# Reading a Nanobody Interface on an Archaeal Gins51 Domain

The target was a Gins51 C-terminal domain-containing protein from an unclassified Candidatus Bathyarchaeota archaeon. Gins51 belongs to the GINS family, which takes part in DNA replication. The binder was a nanobody, and both chains are numbered sequentially from their first residue.

Target: MYDELYKAWVKEKERVDLQPLPRDFYSKLAAYMKRIEEESRMLDKRTVKGRAMLKEEENAKRLIEDLARTRLEKIIHAVMEEEVISTTILSDEEASLYENLTSEIESYRSLVKKVLRGQKPEGGRRTSRKGMIVVRILKDVPAIIGADMKTYGPFKPEDVAALPQENARLLIKQGVATEIETV

Starting binder: DVQLVESGGGLVNPGGSLRLSCAASGRTFSEDVFGWFRQAPGKEREFVVAISPDGRTNDAVSLEGRFTISRDNAKNTVYLQINSLRPEDTAVYYCASGRMIIIGDDDDVGGEMYWGQGTLVTVSS

Folding the sequences together gives this model.
């Protein structure tokens, strides 16, 4: 795994274009980092083998951080320039990031177009929170009017619902719902 | 604390119009959602309409658009315009406010909804 990480890092640093990564690359790196940390903890650091393992751990951390940073910069650049990134060159985590960045940049460009036409932008209050939170309902909840002014519920225990972030957080704080983590 | 005071109720003829007012005091008006509810004799309280801080609205579909909510943030006041009044619109009308509007019993949801005393609207037959 270290050799695969090093080769990916070299290609990414030496080339301007975003380089292909396997979809599961970061998942495999996480498993690798867990293994080398456990092995390093068990070794005598006074031996040649113990010192080499500690060095590998330190180098792997630095390579991962630099590779991830370099790739992020290239992804942001492509989104800014409206260049299409093939799904075959992104990891799963990076593909999700790319979709979110693209959506947000398009929204900002729509704002600029309205301003240039002398039109008042819609929305944009600081209290606006983007996205929905998926929750599991723990108690009977009557129908509510959400932050988006839509009606939600009523709900029964064990219902799964997507709610505006503001409303979901209030219900969680009151102990009547719990967040289901989503990506 | 929030205090809500409704006014503008009274006796009206069928087909008439009425404007109710809700004066709010005691906390930041501009951040709250406001709503109107009503309770006819012998019936449960029902949702009429709500308005967000930025002026978006949600109307009860069964009321056929006859009820229009508005807000004046400079005066800390919410209004309900009722048109084409019918005898079945006879009820006590309540102003409510909160971070969200809860339709129904909110004992366990921890509702920080505040309610006015209500204003009576009577539509003669």
């Amino acid at each position: 795994m270290y050799d695969e990480l090093y080769k990916a890092w070299v290609k990414e640093k030496e080339r301007v274009d975003l380089q292909p990564l396997p979809r599961d690359f970061y998942s495999k790196l996480a498993a690798y980092m867990k293994r080398i940390e456990e092995e390093s903890r068990m070794l005598d650091k006074r031996t040649v083998k113990g010192r080499a393992m500690l060095k590998e751990e330190e180098n792997a951390k630095r390579l991962i951080e630099d590779l991830a940073r370099t790739r992020l910069e290239k992804i942001i650049h492509a989104v800014m320039e409206e260049e299409v990134i093939s799904t075959t060159i992104l990891s799963d985590e990076e593909a999700s990031l790319y979709e979110n960045l693209t959506s947000e940049i398009e929204s900002y460009r729509s704002l600029v177009k309205k301003v240039l036409r002398g039109q008042k932008p819609e929305g944009g209050r600081r209290t606006s929170r983007k996205g929905m939170i998926v929750v599991r309902i723990l108690k009977d909840v009557p129908a509510i009017i959400g932050a988006d002014m839509k009606t939600y519920g009523p709900f029964k225990p064990e219902d799964v619902a997507a709610l505006p972030q503001e409303n979901a957080r209030l219900l969680i704080k009151q102990g009547v719902a719990t967040e289901i983590e989503t990506v | 604390d929030v205090q809500l005071v409704e006014s503008g109720g009274g006796l009206v003829n069928p087909g008439g119009s009425l404007r109710l007012s809700c004066a709010a005091s005691g906390r930041t008006f501009s951040e709250d959602v406001f709503g109107w509810f009503r309770q006819a004799p012998g019936k449960e309280r029902e949702f009429v309409v709500a308005i967000s801080p930025d002026g978006r609205t949600n109307d009860a579909v069964s009321l056929e658009g006859r009820f229009t909510i508005s807000r004046d943030n400079a005066k800390n006041t919410v209004y309900l315009q009722i048109n084409s009044l019918r005898p079945e619109d006879t009820a006590v009308y309540y102003c409510a406010s909160g971070r969200m509007i809860i339709i129904g019993d909110d004992d366990d949801v921890g509702g920080e909804m505040y309610w006015g005393q209500g204003t009576l609207v009577t539509v003669s037959s």

All structures here were computed, and every statement about binding rests on a predicted interface score, not a measurement.

## The site

The nanobody sat on a mixed surface of the target. One part was a strand region running from Ile144 to Thr151, with Met149 prominent. Beside it lay a loop with Pro142 and Ala143, and helices offering Glu99, Asn167, Leu170 and Leu171.

In the starting binder, Val33 of CDR1 and Ser52 of CDR2 packed on target Met149, while Asn58 hydrogen-bonded to Thr151 and to the backbone of Met149. In CDR3, Met100 lay against Leu170 and Leu171, and Ile101 and Ile103 paired backbone to backbone with target Ile145 and Ala143.

## The CDR3 strand and the CDR2 face

The first design combined Arg99 to Lys with Ile103 to Leu. Arg99 had only grazed target Leu170; Ile103 packed on Ala143 and Ile145 besides its backbone pairing. The pair of edits is expected to enhance affinity, and both entered the parent sequence. Leu103 kept its predecessor's contacts, while the backbone of Lys99 gained a hydrogen bond to Asn167. That bond may have helped, even though Arg56 lost one to the backbone of Ala147.

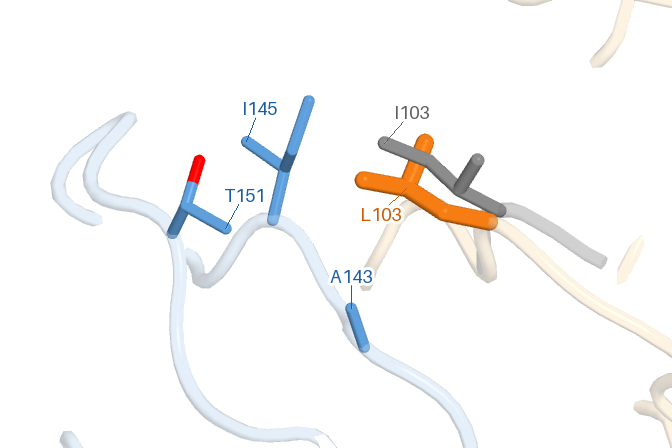
Close-up of Ile103 to Leu near target Ala143, Ile145 and Thr151, old side chain gray, new one orange and target residues blue, with the old binder laid onto the new pose. Each close-up shows one of several predicted models, with close polar atoms joined by dashes; only those that persist from model to model count as bonds in the text.

Next came Ser52 to Gly and Asp54 to Arg, both in CDR2. Ser52 packed on Met149, and Asp54 had no steady contact with the target. Predicted binding was essentially unchanged, so the parent sequence stayed as it was. Gly52 just reached Met149 and Arg54 just reached target Ser103; probably neither change shifted the balance much.

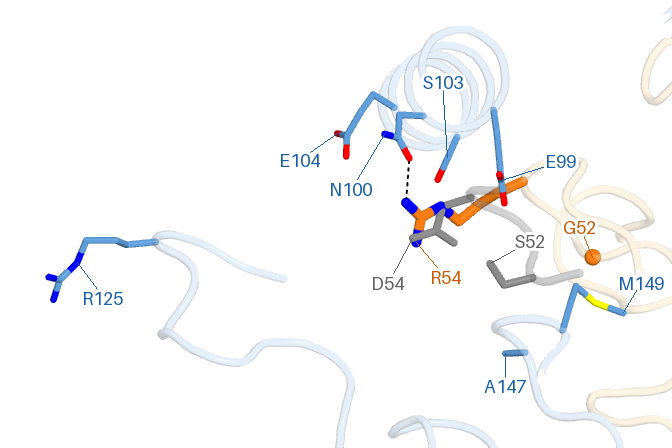
Close-up of Asp54 to Arg and Ser52 to Gly, with target Glu99, Asn100, Ser103, Glu104, Arg125, Ala147 and Met149.

Ala50 to Trp was then tried with Asp54 to Leu. Ala50 lightly touched target Ile145 and Met149. This design scores far below the parent sequence, which was retained. The model no longer settled on a reliable placement, so there were no new contacts to read. Trp is much larger than Ala and may have crowded the strand, but the edit at 54 was not tested separately.

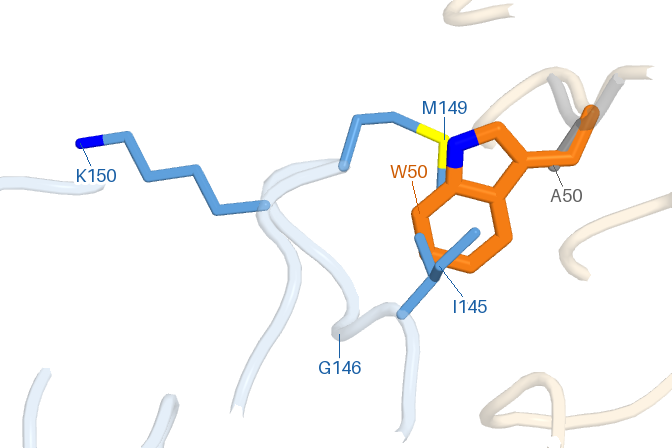
Close-up of Ala50 to Trp near target Ile145, Gly146, Met149 and Lys150, with the variant laid onto the parent's pose.

A further CDR2 design paired Ile51 to Val with Ser52 to Ile. Ile51 brushed target Met149, and Ser52 packed on it. Predicted binding is much weaker, and the parent sequence did not change. Again the model gave no dependable arrangement. The contacts do not explain why two such modest changes in size should cost so much.

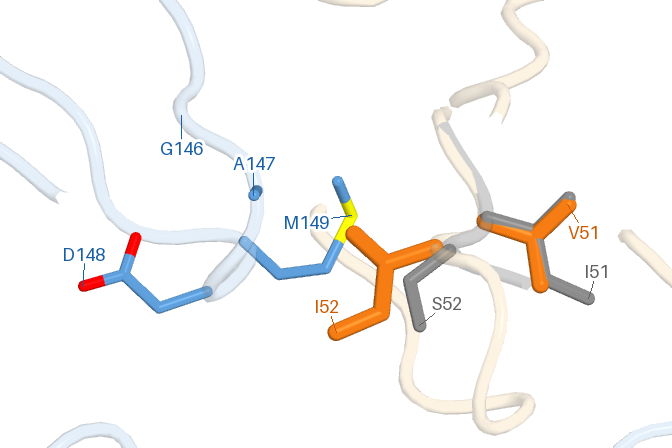
Close-up of Ser52 to Ile and Ile51 to Val near target Gly146, Ala147, Asp148 and Met149, with the variant laid onto the parent's pose.

Arg56 to Lys was combined with Met100 to Gln. Arg56 packed on target Asp148 and Met149; Met100 covered Ile144, Asn167, Leu170 and Leu171. The two edits are expected to reduce affinity, and neither was kept. Gln100 hydrogen-bonded to Asn167 but packed only on Leu170, Lys56 kept only Met149, and the backbone bond from Lys99 to Asn167 disappeared. A polar side chain probably suits this oily patch less well than Met, though the share owed to Lys56 is unknown.

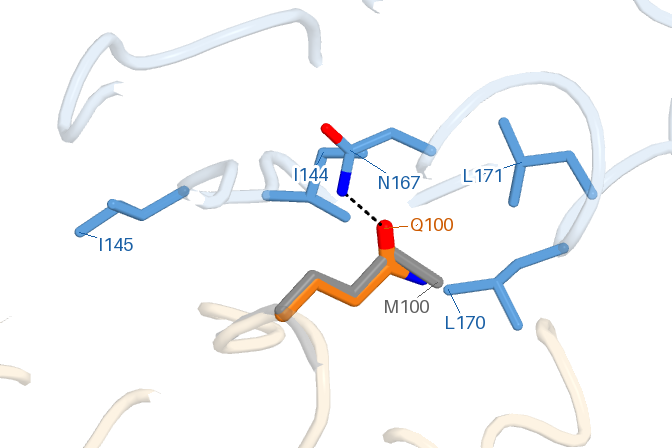
Close-up of Met100 to Gln near target Ile144, Ile145, Asn167, Leu170 and Leu171, with the old binder laid onto the new pose.

## CDR1 and the flanks of CDR3

Three edits came together here: Glu31 to Arg, Gly104 to Lys and Glu112 to Thr. Glu31 formed a salt bridge with target Lys114 but sat close to the like-charged Glu122. Gly104 grazed Pro142 and Ala143, and Glu112 had no steady contact. Predicted binding is stronger, and all three edits joined the parent sequence. The pose shifted. Arg31 now paired with target Glu99 and hydrogen-bonded to Asn100, Thr112 packed on Leu170 and Gln174, and Lys104 barely met Pro142. Asp108 and Val109 also reached Val176. Opposite charges at Arg31 and Glu99 offer a plausible reason, but the gain cannot be divided among the edits.

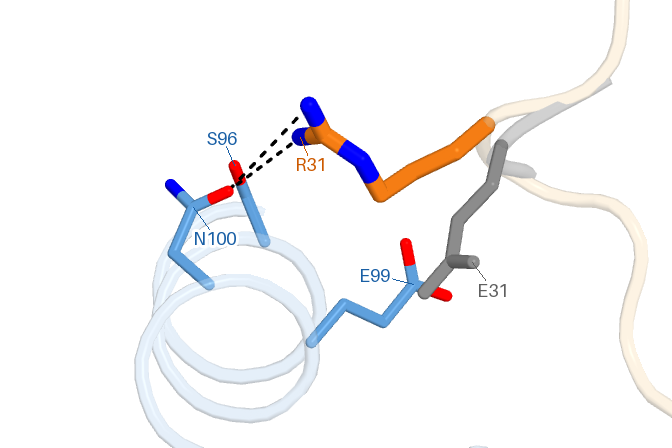
Close-up of Glu31 to Arg near target Ser96, Glu99 and Asn100, with the old binder laid onto the new pose.

Ser30 to Val was joined to Ile101 to His. Ser30 had no steady contact, while Ile101 paired through its backbone with target Ile145. The result scores far below the parent sequence, which stood. No trustworthy pose emerged. The more polar His may have suited this oily stretch poorly, but Val30 cannot be excluded as a cause.

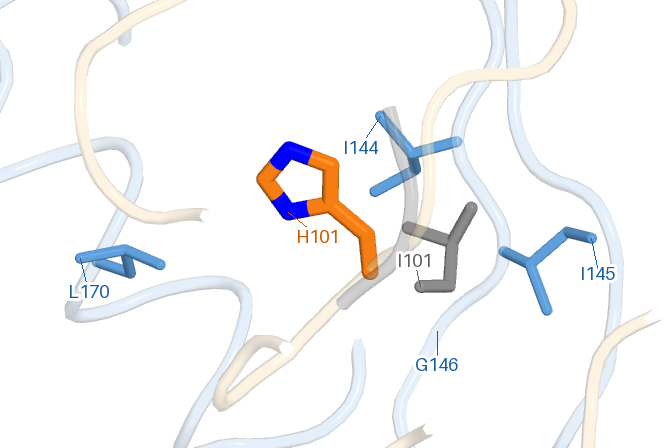
Close-up of Ile101 to His near target Ile144, Ile145, Gly146 and Leu170, with the variant laid onto the parent's pose.

Val109 to Ser was made alone. Val109 packed on target Pro142 and Val176. The edit is expected to reduce affinity severely, and Val109 was retained. Ser109 made no steady contact, and the nearby contacts of Asp106 with Pro142 and of Asp108 with Lys139 and Val176 vanished too. Thr112 gained a hydrogen bond to Gln174. A small polar side chain likely could not replace the oily surface of Val.

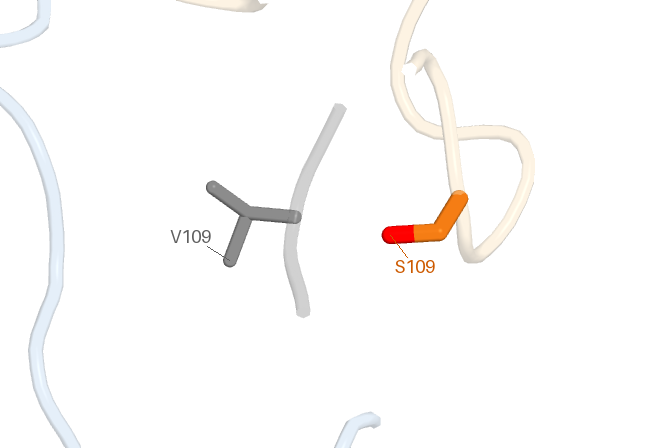
Close-up of Val109 to Ser, with the old binder laid onto the new pose and no target residue close enough to be drawn.

The following design held Thr28 to Lys, Ile101 to Gly and Asp106 to Ile. Thr28 grazed target Glu99, Ile101 held its backbone pairing with Ile145, and Asp106 packed on Pro142. Predicted binding is far weaker, leaving the parent sequence intact. The binder had no confident position in the model. Gly may have made the CDR3 strand too flexible, though three simultaneous edits leave that unproven.

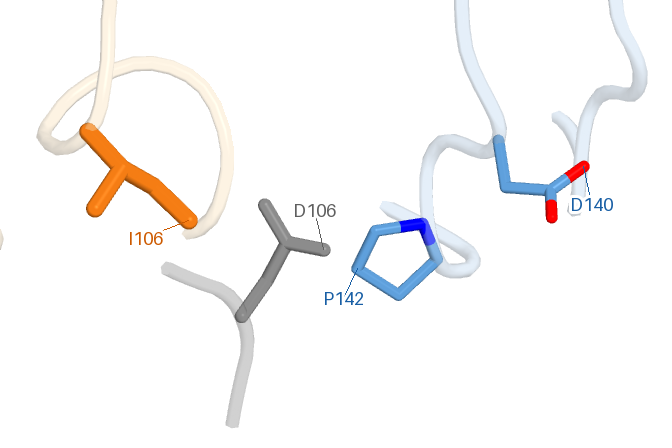
Close-up of Asp106 to Ile near target Asp140 and Pro142, with the variant laid onto the parent's pose.

Ile51 to His, Leu103 to Trp and Asp106 to Met were tried as a set. Ile51 touched Met149 lightly, Leu103 packed on Ala143 and Ile145, and Asp106 lay on Pro142. The set scores far below the parent sequence and was dropped. Its placement on the target could not be resolved. The bulk of Trp may have been too much where Leu had fitted, but the other two edits remain possible causes.

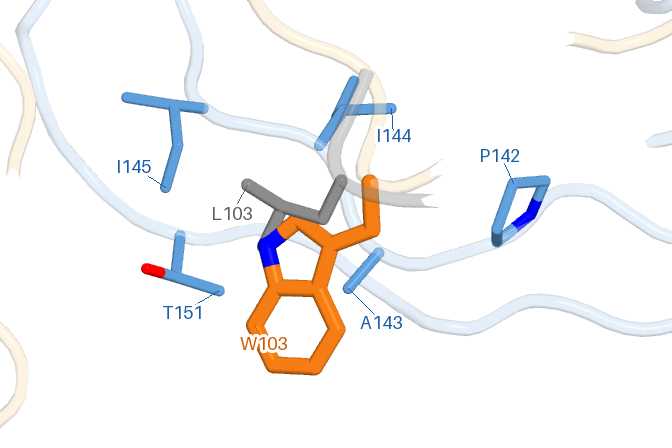
Close-up of Leu103 to Trp near target Pro142, Ala143, Ile144, Ile145 and Thr151.

## CDR1 opposite Glu99 and Met149

Arg31 to Pro, Ile101 to Leu and Thr112 to Ile formed the next design. Arg31 carried the salt bridge with target Glu99, Ile101 the backbone pairing with Ile145, and Thr112 the packing on Leu170 and Gln174. Predicted affinity was about level, so the parent sequence was left alone. Pro31 lost its target contacts, whereas Leu101 and Ile112 preserved theirs. Leu103 gained Ile144 as Val109 lost Pro142. The missing charge pair may have been offset by the oilier edits.

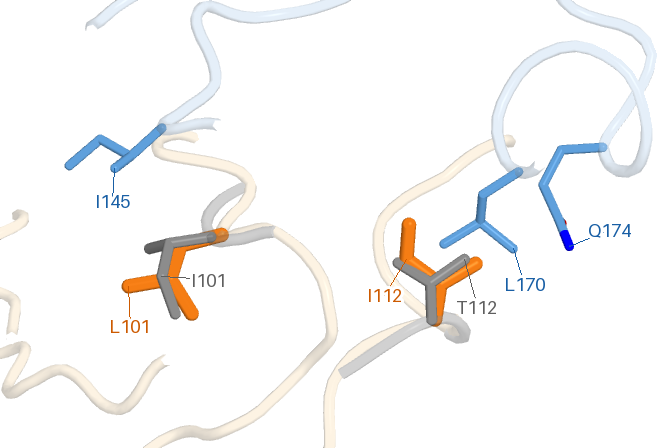
Close-up of Thr112 to Ile and Ile101 to Leu near target Ile145, Leu170 and Gln174.

Arg31 to Ala came with Ser52 to Lys and Ile102 to Val. Besides the Arg31 contacts already described, Ser52 packed on Met149 and Ile102 on Pro142. This combination is expected to reduce affinity and was not carried forward. Ala31 only grazed Glu99. Lys52 gained a hydrogen bond to the backbone of Ala147, and Val102 added Ile144 to Pro142. Elsewhere, Val33 lost Met149, Asn58 lost its bond to Thr151, and the backbone of Lys99 lost Asn167. The lost polar and charged contacts may have outweighed the gains.

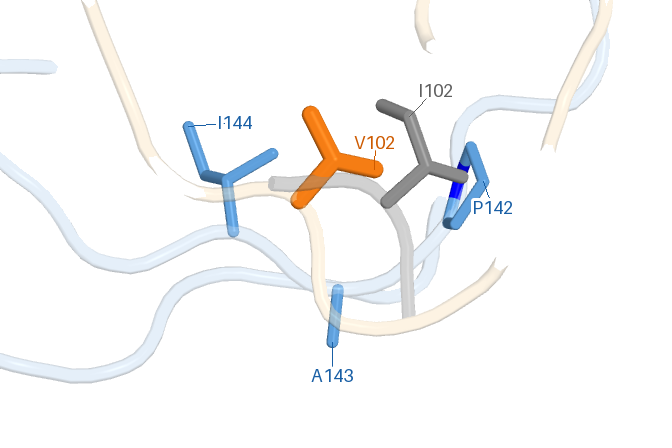
Close-up of Ile102 to Val near target Pro142, Ala143 and Ile144.

Val33 to Ile was a single edit at a residue packed on target Met149. It scores above the parent sequence and was carried forward. Ile33 packed on the same Met149. Its slightly larger oily side chain may have filled the space there better.

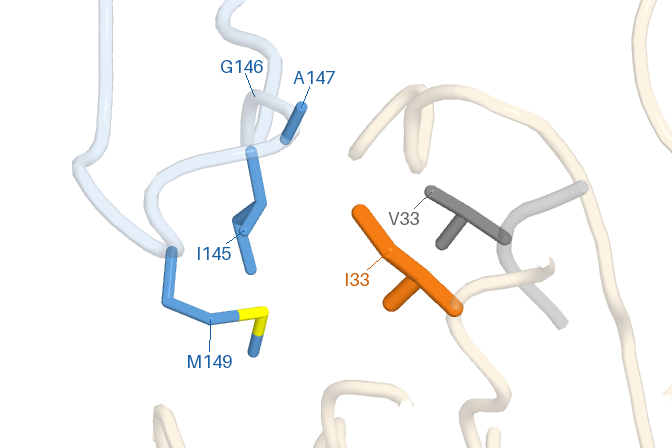
Close-up of Val33 to Ile near target Ile145, Gly146, Ala147 and Met149.

## CDR2 and the far end of CDR3

Ser52 to Gln, Arg56 to Lys and Asp108 to Phe were combined. Ser52 packed on Met149. Arg56 hydrogen-bonded to the backbone of Asp148 and packed on Asp148 and Met149, while Asp108 formed a salt bridge with target Lys139 and packed on Val176. Predicted binding is much weaker, and the parent sequence was kept. Gln52 still met Met149, and Lys56 kept its hydrogen bond. Phe108 packed on Val141, Pro142, Leu171 and Val176, yet Asn58 lost Thr151 and Met100 lost Leu171. Giving up the charge pair with Lys139 may have cost more than the aromatic packing returned.

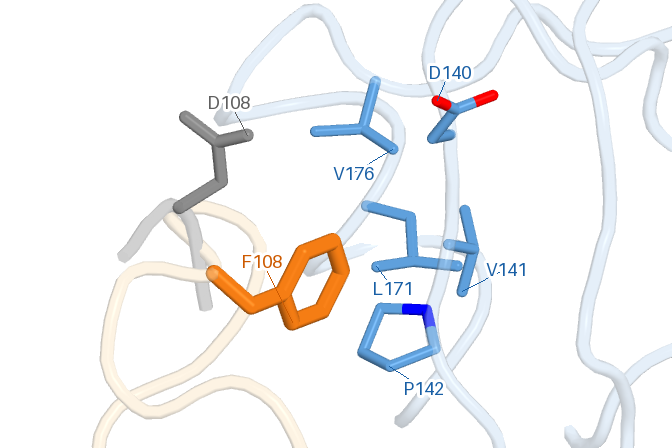
Close-up of Asp108 to Phe near target Asp140, Val141, Pro142, Leu171 and Val176, with the old binder laid onto the new pose.

Ser52 to Glu was paired with Asn58 to Ser. Ser52 packed on Met149; Asn58 packed on Ile145 and hydrogen-bonded to Thr151 and to the backbone of Met149. The design scores far below the parent sequence, which again stood. Glu52 still packed on Met149, but Ser58 only brushed Ile145 and Met149, and Arg56 lost its bond to the backbone of Asp148. The shorter Ser probably could not replace Asn's contacts, though Glu52 may have contributed.

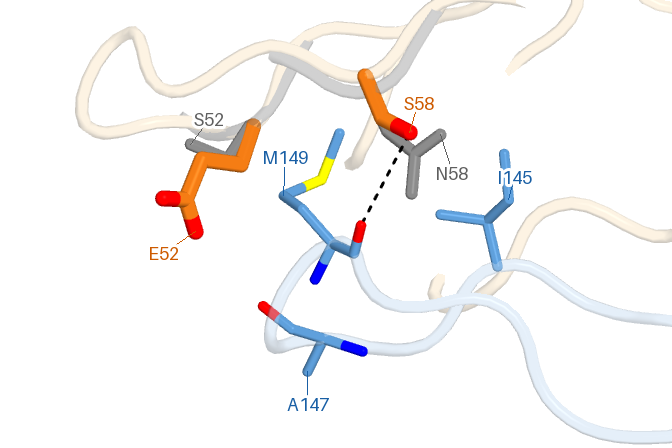
Close-up of Asn58 to Ser and Ser52 to Glu near target Ile145, Ala147 and Met149, with the old binder laid onto the new pose.

The best design overall was the parent sequence that had gained Ile33. It also carried Arg31, Lys99, Leu103, Lys104 and Thr112, and its predicted binding is far stronger than the starting binder's.

Final binder: DVQLVESGGGLVNPGGSLRLSCAASGRTFSRDIFGWFRQAPGKEREFVVAISPDGRTNDAVSLEGRFTISRDNAKNTVYLQINSLRPEDTAVYYCASGKMIILKDDDDVGGTMYWGQGTLVTVSS

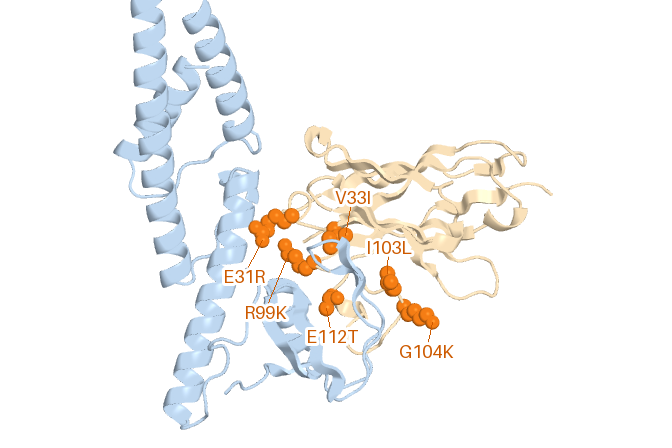
The whole final complex, target pale blue and binder pale orange, with side chains that differ from the start shown as orange spheres.

## What this target wants from a binder

The predictions favor an oily CDR3 strand along the target's Ala143 to Ile145 edge. Leu at 103 served well there, and 101 appeared to tolerate Ile or Leu, while designs with His or Gly at 101 fell sharply in mixed company. Met100 suits the Leu170 and Leu171 patch better than Gln appeared to. Val109 has the clearest support, because Ser alone was predicted to be very costly.

Against Met149, Ile at 33 is favored over Val, again from a single edit. Asn58 looks worth keeping for its polar contacts with the strand. Ser52 is best left alone: no replacement improved the prediction, though each was tested with a partner. Arg56 also looks preferable to Lys, with the same caution.

Charge should match the surroundings. Arg31 suits Glu99 but may not be essential, since a design with Pro31 held level. Asp108 suits Lys139. The predictions advise against heavy bulk at 50 or 103 and against polar substitutes on the oily CDR3 face, with doubt wherever edits arrived together.